# Fitting a minibinder to the helical face of a DUF3848 protein

The binder covers a helical surface of a bacterial DUF3848 domain-containing protein. Hydrophobic and aromatic side chains form a patch at one end of this surface, and acidic residues cluster toward the other. The binder has 70 residues and meets the target with two helices and the loop between them. All structures here are computer models, and every effect on binding is a prediction drawn from them, with nothing measured.

Target sequence: MTAEEIYSQLYERMLAEQEKYREWLLTQSPEEVLNHCYEYAMREDILMVFESSEIDEKHARVLLEKGVTLADIYDDFIDLETDHMQDIRDTIGDRADKIIREAEKGGR

Starting binder sequence: NPKPKTAAELRAFIARAKERLEGLQQLLDIFENSPNAGSPAMREGIAFLKRVIRRAKDRLAELKEELKQH

Co-folded model of the target and the binder:
């Protein structure tokens, strides 16, 4: 299979899984939807990563071959209790870089 | 080096971004139409989804702007 075919099949499988998840949520009570709305939103973010084809081809091939699901990736993401520290550092850096870029435009 | 997106790829991304936005709006409608919409927990859920929807709208606008450059 080509890399493009691997990425497409992996994304389409996960997208179909998310569609079924939404359909299930639409049948649930508002409180049950509330309990799962964070998961729904995070799955959408995970899908965006797969949509962009930014994943290493070797990793994508293994994920496709082993039938890894969107739910599996979400569970792994949630189990990472300390990953937020790098996201915090990146967030701080991004704001600072924005200020620097704006100052360079205005002050030259 | 990342490959630039084609116009066809951008149109597909835009279609998917619209579907993402629609799905989020469906969940928000469930909360806002709930008998418990005024409860603290439901208000928090509404606020959360509104932030997520804002990001989804911003992403859709970015994709549309990028397409105009093709």

At the start, the binder's first helix lays L24, L27, I30 and F31 across the hydrophobic patch, while its F13, R16 and R20 reach the target's E51. The second helix contributes M42, F48, V52 and R55. Each variant carries binder substitutions made in the parent, the best design up to that point, and is compared with it.

## R20A + R55K

R20A + R55K is predicted to be severely damaging. In the parent, R20 forms salt bridges with the target's E44 and E51 and leans on its M48, while R55 pairs with the target's D45. Alanine gives up both reach and charge, whereas lysine keeps the charge on a different head group. The variant cannot be placed reliably on the target, and either substitution could be responsible.

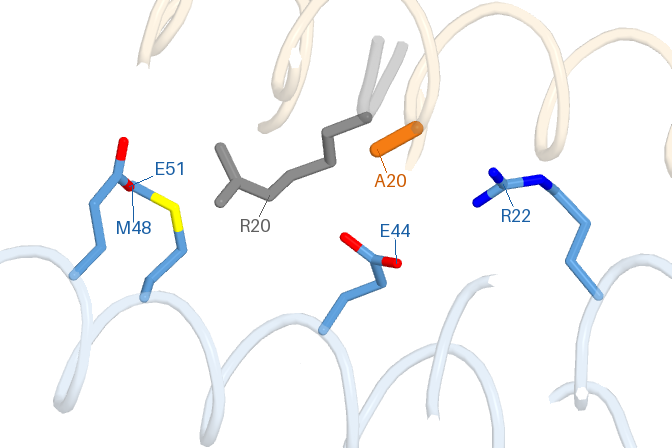
R20A near the target's R22, E44, M48 and E51, with the old side chain gray, the new one orange and target residues blue. Each close-up shows one of several predicted models, with close polar atoms joined by dashes; the text goes by what most predictions agree on, which may be fewer bonds.

## R16V + L24I

Predicted affinity decreases sharply with R16V + L24I. The parent's R16 lies against the target's Y11 and E51, and its L24 against the target's Y40. Both replacements branch at the beta carbon, which tends to suit helices less well. That may contribute, but there is no dependable model of the complex to check.

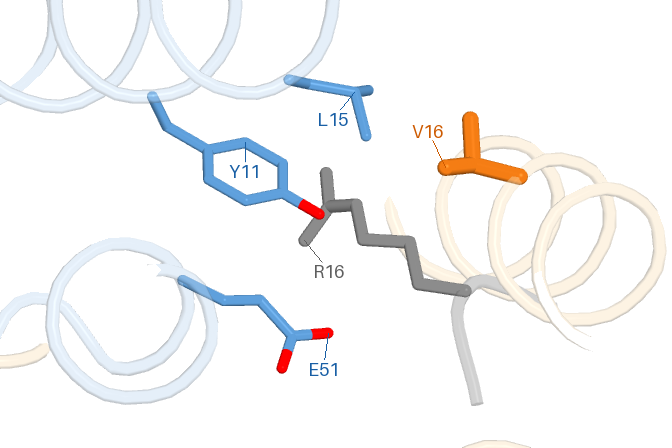
R16V with the target's Y11, L15 and E51.

## F13P + F31D

F13P + F31D is expected to reduce affinity. The binder's F31 nestles among the target's V33, L34 and C37, but aspartate keeps only V33 and brings a charge into nonpolar surroundings. Proline, an awkward residue within a helix, only grazes the target's E51, where F13 made firm contact. Elsewhere, the binder's N36 gains a hydrogen bond to the target's E31, while its R16 approaches the like-charged target R22.

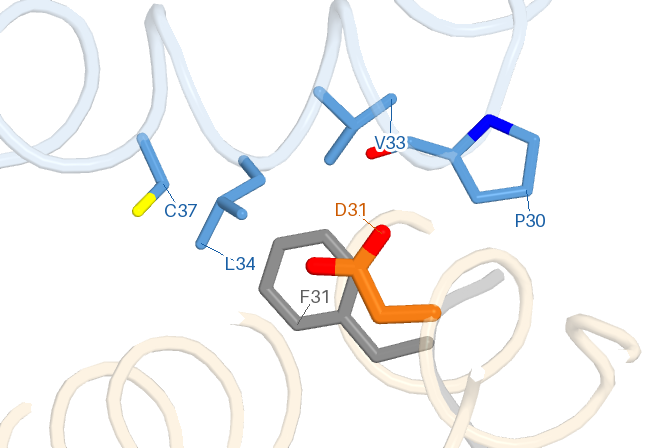
F31D with the target's P30, V33, L34 and C37.

## L27F + S34A

L27F + S34A is predicted to be tolerated, with essentially no net change. Phenylalanine keeps the leucine's contacts with the target's L25, V33 and Y40 and extends to its R22 and L26. Alanine rests on the target's P30 as serine did. A wider footprint evidently need not improve a design, and the parent stays.

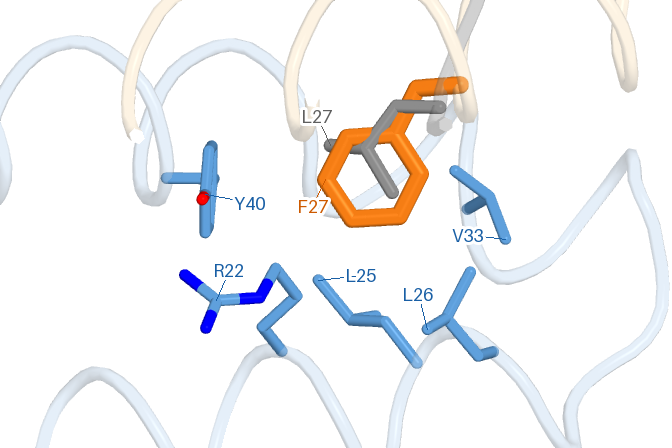
L27F with the target's R22, L25, L26, V33 and Y40.

## M42F + F48V

The calculation strongly disfavors M42F + F48V. In the parent, M42 touches the target's P30, and F48 spreads over its C37, Y38 and A41. Valine is probably too small to cover that patch, and a rigid ring at 42 may fit less easily than methionine. The variant's placement is too uncertain to confirm either idea.

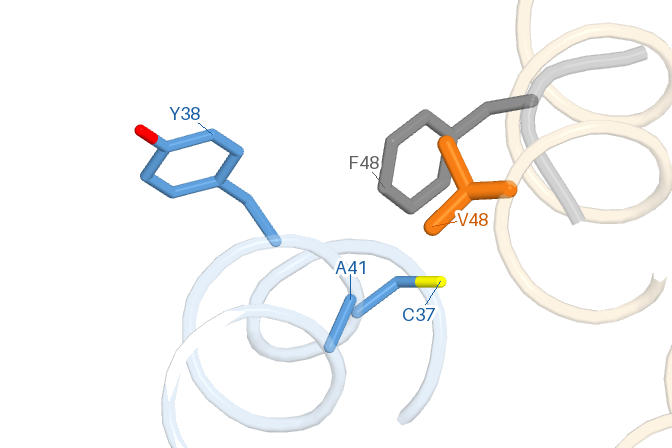
F48V with the target's C37, Y38 and A41.

## R16Y + S34M

R16Y + S34M is predicted to diminish binding greatly, and no credible bound arrangement emerges. Tyrosine removes a positive charge beside the target's Y11 and E51, while methionine puts a long side chain where a small loop serine meets the target's P30. Lost attraction and crowding are both plausible causes.

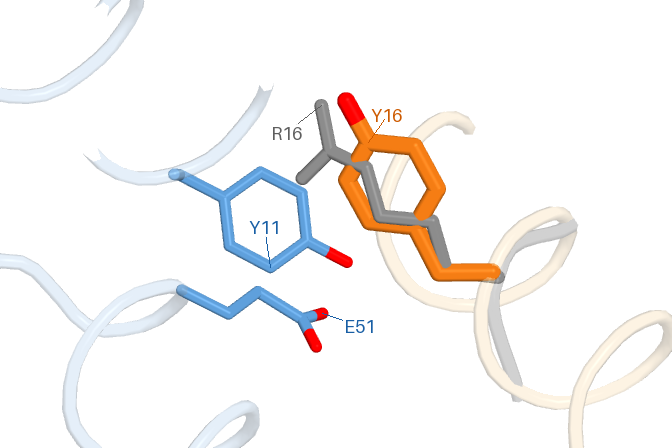
R16Y, with the variant laid onto the parent's pose, beside the target's Y11 and E51.

## S34D + L49Y

Predicted affinity decreases steeply for S34D + L49Y. The binder's L49 only brushes the target's C37, whereas tyrosine contacts the target's V33, C37 and Y40 and hydrogen-bonds to the V33 backbone. However, the binder's F31 loses C37 and its R20 loses the target's M48, suggesting that the new ring disturbs the existing fit. Aspartate at 34 still touches the target's P30, where its charge may also be costly.

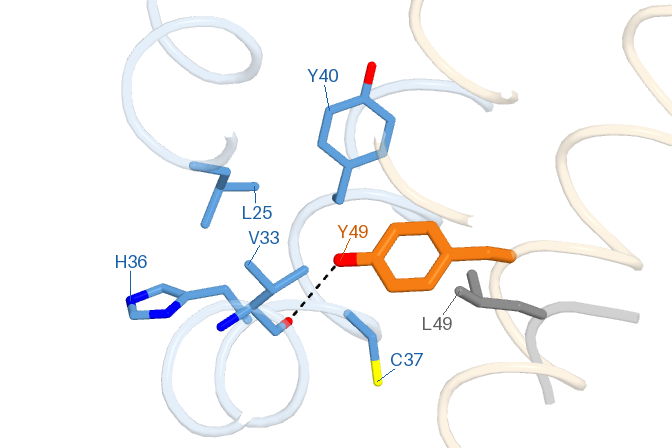
L49Y with the target's L25, V33, H36, C37 and Y40.

## R20N + A41W

R20N + A41W is expected to reduce affinity drastically. Asparagine is neutral and much shorter than the arginine that bridges the target's E44 and E51. Tryptophan adds considerable bulk where the binder's A41 just skims the target's L34. Without a trustworthy pose, the two effects cannot be separated.

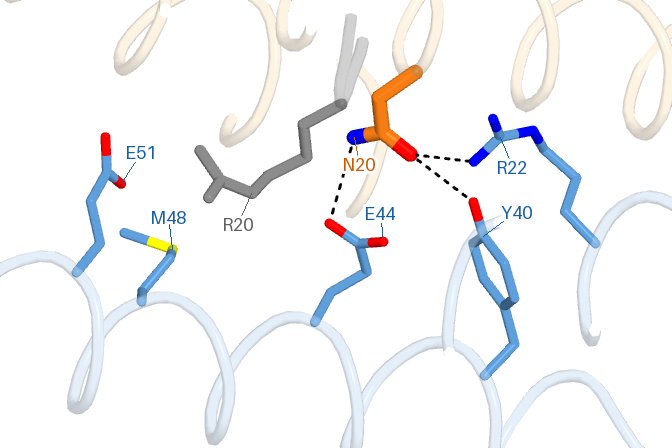
R20N with the target's R22, Y40, E44, M48 and E51.

## A41M + F48L

A41M + F48L is heavily disfavored by the calculation, which finds no convincing complex. Leucine is hydrophobic but lacks the flat face that F48 presents to the target's C37, Y38 and A41. Methionine enlarges the binder's position 41 beside the target's L34, so crowding is an alternative explanation.

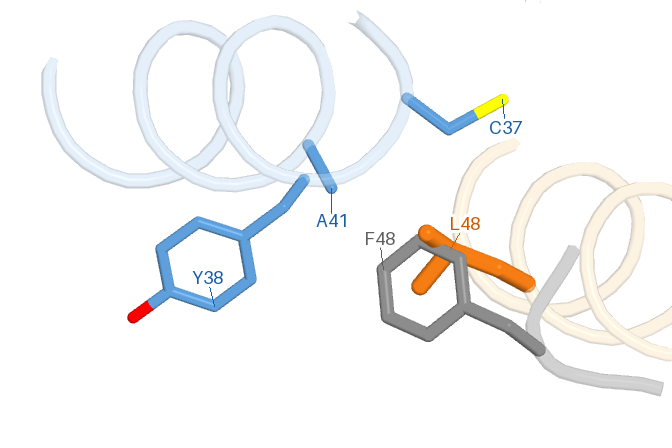
F48L with the target's C37, Y38 and A41.

## L27E + F48Y

L27E + F48Y is predicted to be highly damaging, and its binding mode is unresolved. Glutamate puts a charge where leucine sits among the target's L25, V33 and Y40, and burying an unpaired charge is usually expensive. Tyrosine keeps the ring at 48 but adds a hydroxyl near the target's C37, Y38 and A41. Its own effect remains unknown.

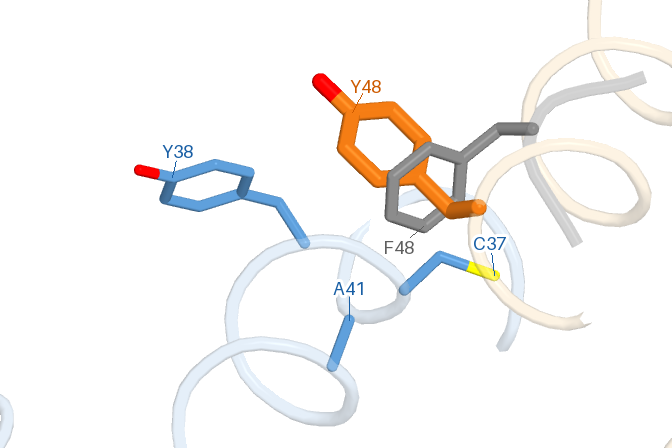
F48Y with the target's C37, Y38 and A41.

## F13M + R43Q

F13M + R43Q is predicted to be advantageous. Methionine touches the target's E51 more lightly than phenylalanine did, and neither arginine nor glutamine at 43 makes lasting contact with the target. The contacts therefore do not explain the gain. This variant becomes the parent, and both substitutions carry forward.

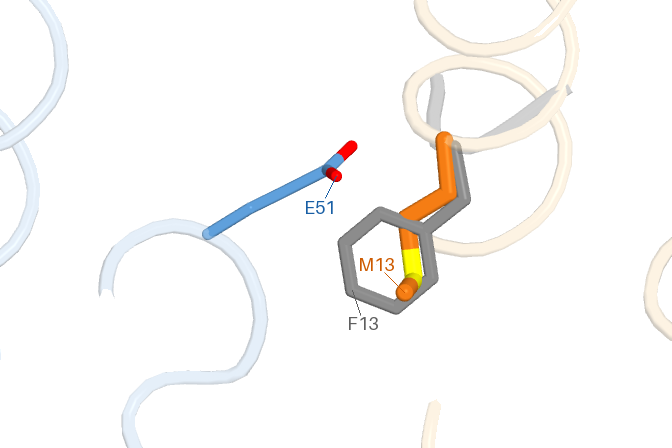
F13M with the target's E51.

## S34G + F48T

S34G + F48T is predicted to diminish binding severely, leaving no well-defined complex. Threonine is small and polar, a poor substitute for the ring covering the target's C37, Y38 and A41. Glycine removes the side chain that meets the target's P30 and may loosen the loop as well.

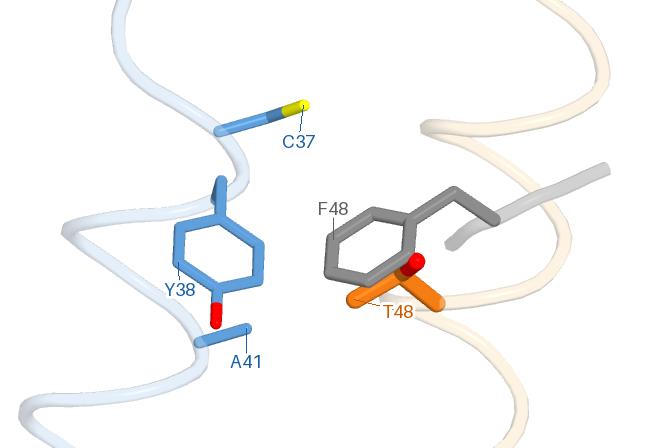
F48T with the target's C37, Y38 and A41.

## G23T + L24F

G23T + L24F is expected to enhance affinity. Glycine hardly reaches the target's R22 and Y40, but threonine settles against both and hydrogen-bonds to R22. Phenylalanine keeps the leucine's contact with Y40 and extends to the target's A41 and E44. The pair appears to fill unused space, outweighing the contacts lost between binder R16 and target E51 and between binder I30 and target V33. Both substitutions join the parent.

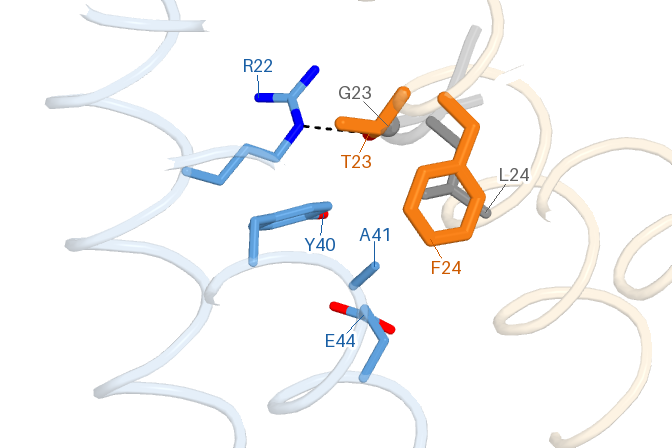
G23T and L24F with the target's R22, Y40, A41 and E44.

## K5E + F24H

Predicted affinity decreases with K5E + F24H. Histidine still meets the target's Y40 and A41 but loses its E44, and the binder's R20 loses its salt bridge to the target's E51. The smaller, more polar ring probably fills this site less well. Position 5 only skims the target's S52 before and after, although reversing its charge near an acidic surface could also matter.

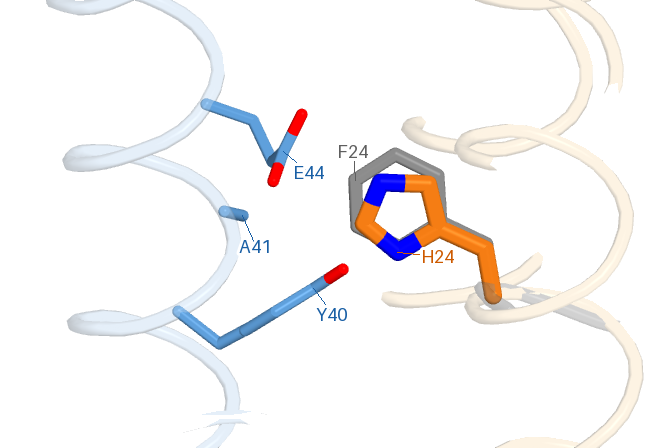
F24H with the target's Y40, A41 and E44.

## K5Y + R20Q

K5Y + R20Q is predicted to be tolerated, roughly matching the parent without replacing it. Glutamine hydrogen-bonds to the target's E44 but gives up the arginine's salt bridges and its contact with the target's M48. The binder's R59 now reaches M48 and pairs with the target's E51, which may compensate. Its V52 slips off the target's A41, and position 5 remains peripheral. Arginine at 20 is thus replaceable, at least in this background.

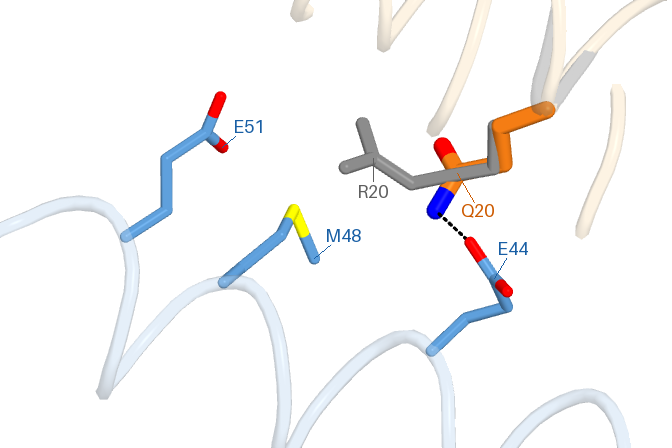
R20Q with the target's E44, M48 and E51.

## Q26R + M42V

Q26R + M42V is strongly disfavored by the calculation. The parent's Q26 hydrogen-bonds to the target's R22, whereas arginine touches the target's L26 and sets a positive charge beside R22. The binder's M42 now spans the target's P30 and L34, but valine scarcely reaches L34. Repulsion and lost hydrophobic contact probably both contribute.

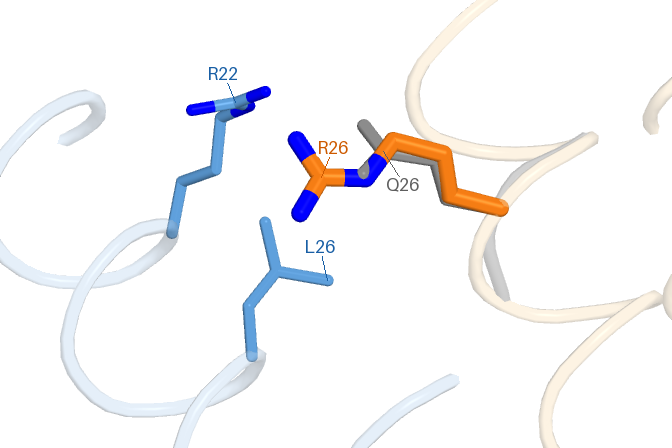
Q26R with the target's R22 and L26.

## K5E + S34Q

K5E + S34Q is expected to reduce affinity. Glutamine keeps the serine's contact with the target's P30, but the binder's M42 loses both P30 and the target's L34, perhaps displaced by the larger loop residue. Glutamate at 5 remains marginal to the target's S52. Since K5E appears here in another weaker variant, it may share the blame.

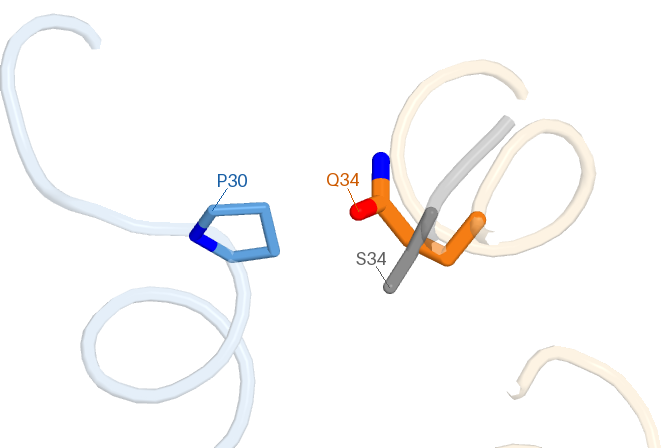
S34Q with the target's P30.

## R16S + F31Y

R16S + F31Y is predicted to be very damaging, with no reliable placement on the target. In this parent, R16 lies against the target's L15 and forms a salt bridge with its E44, a role serine cannot fill. Tyrosine adds a hydroxyl where F31 sits among the target's nonpolar V33, L34 and C37. Either change could account for the loss.

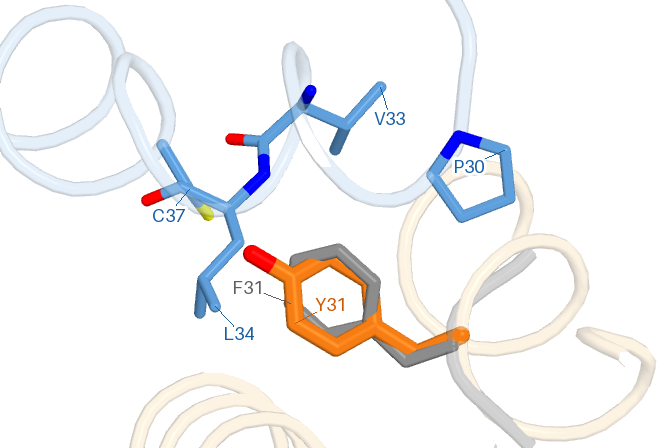
F31Y with the target's P30, V33, L34 and C37.

## The resulting design

The best design overall carries F13M + G23T + L24F + R43Q. It is predicted to bind better than the starting design, and its interface is modelled with confidence.

Final binder sequence: NPKPKTAAELRAMIARAKERLETFQQLLDIFENSPNAGSPAMQEGIAFLKRVIRRAKDRLAELKEELKQH

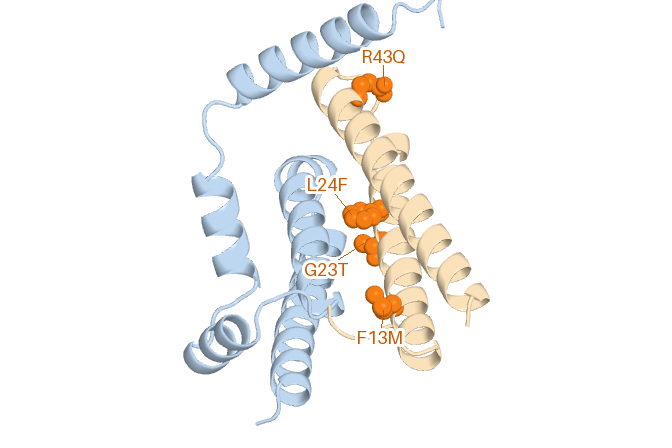
The final complex, with the target pale blue, the binder pale orange and side chains that differ from the start shown as orange spheres.

## What this target wants from a binder

Because substitutions come in pairs, preferences at single positions are inferences. The predictions favor a hydrophobic core, with binder F31 over the target's V33, L34 and C37, and binder F48 over its C37, Y38 and A41. Every variant replacing either ring fares worse, even with tyrosine. They also favor phenylalanine at binder position 24 against the target's Y40, together with threonine at 23 beside the target's R22. Binder position 27 accepts leucine or phenylalanine, and methionine at 42 suits the target's P30 and L34.

Toward the acidic end, the predictions favor long, positive side chains: binder R16 and R20 at the target's E44, R20 also at its E51, and binder R55 at its D45. Glutamine can serve at 20 in a model where binder R59 takes over E51. The pairing of binder M13 and Q43 is favored for reasons the contacts do not reveal.

The predictions argue against charges in the hydrophobic patch, a positive residue facing the target's R22, and extra bulk at binder positions 41 and 49. At binder position 34, they favor staying with serine or alanine.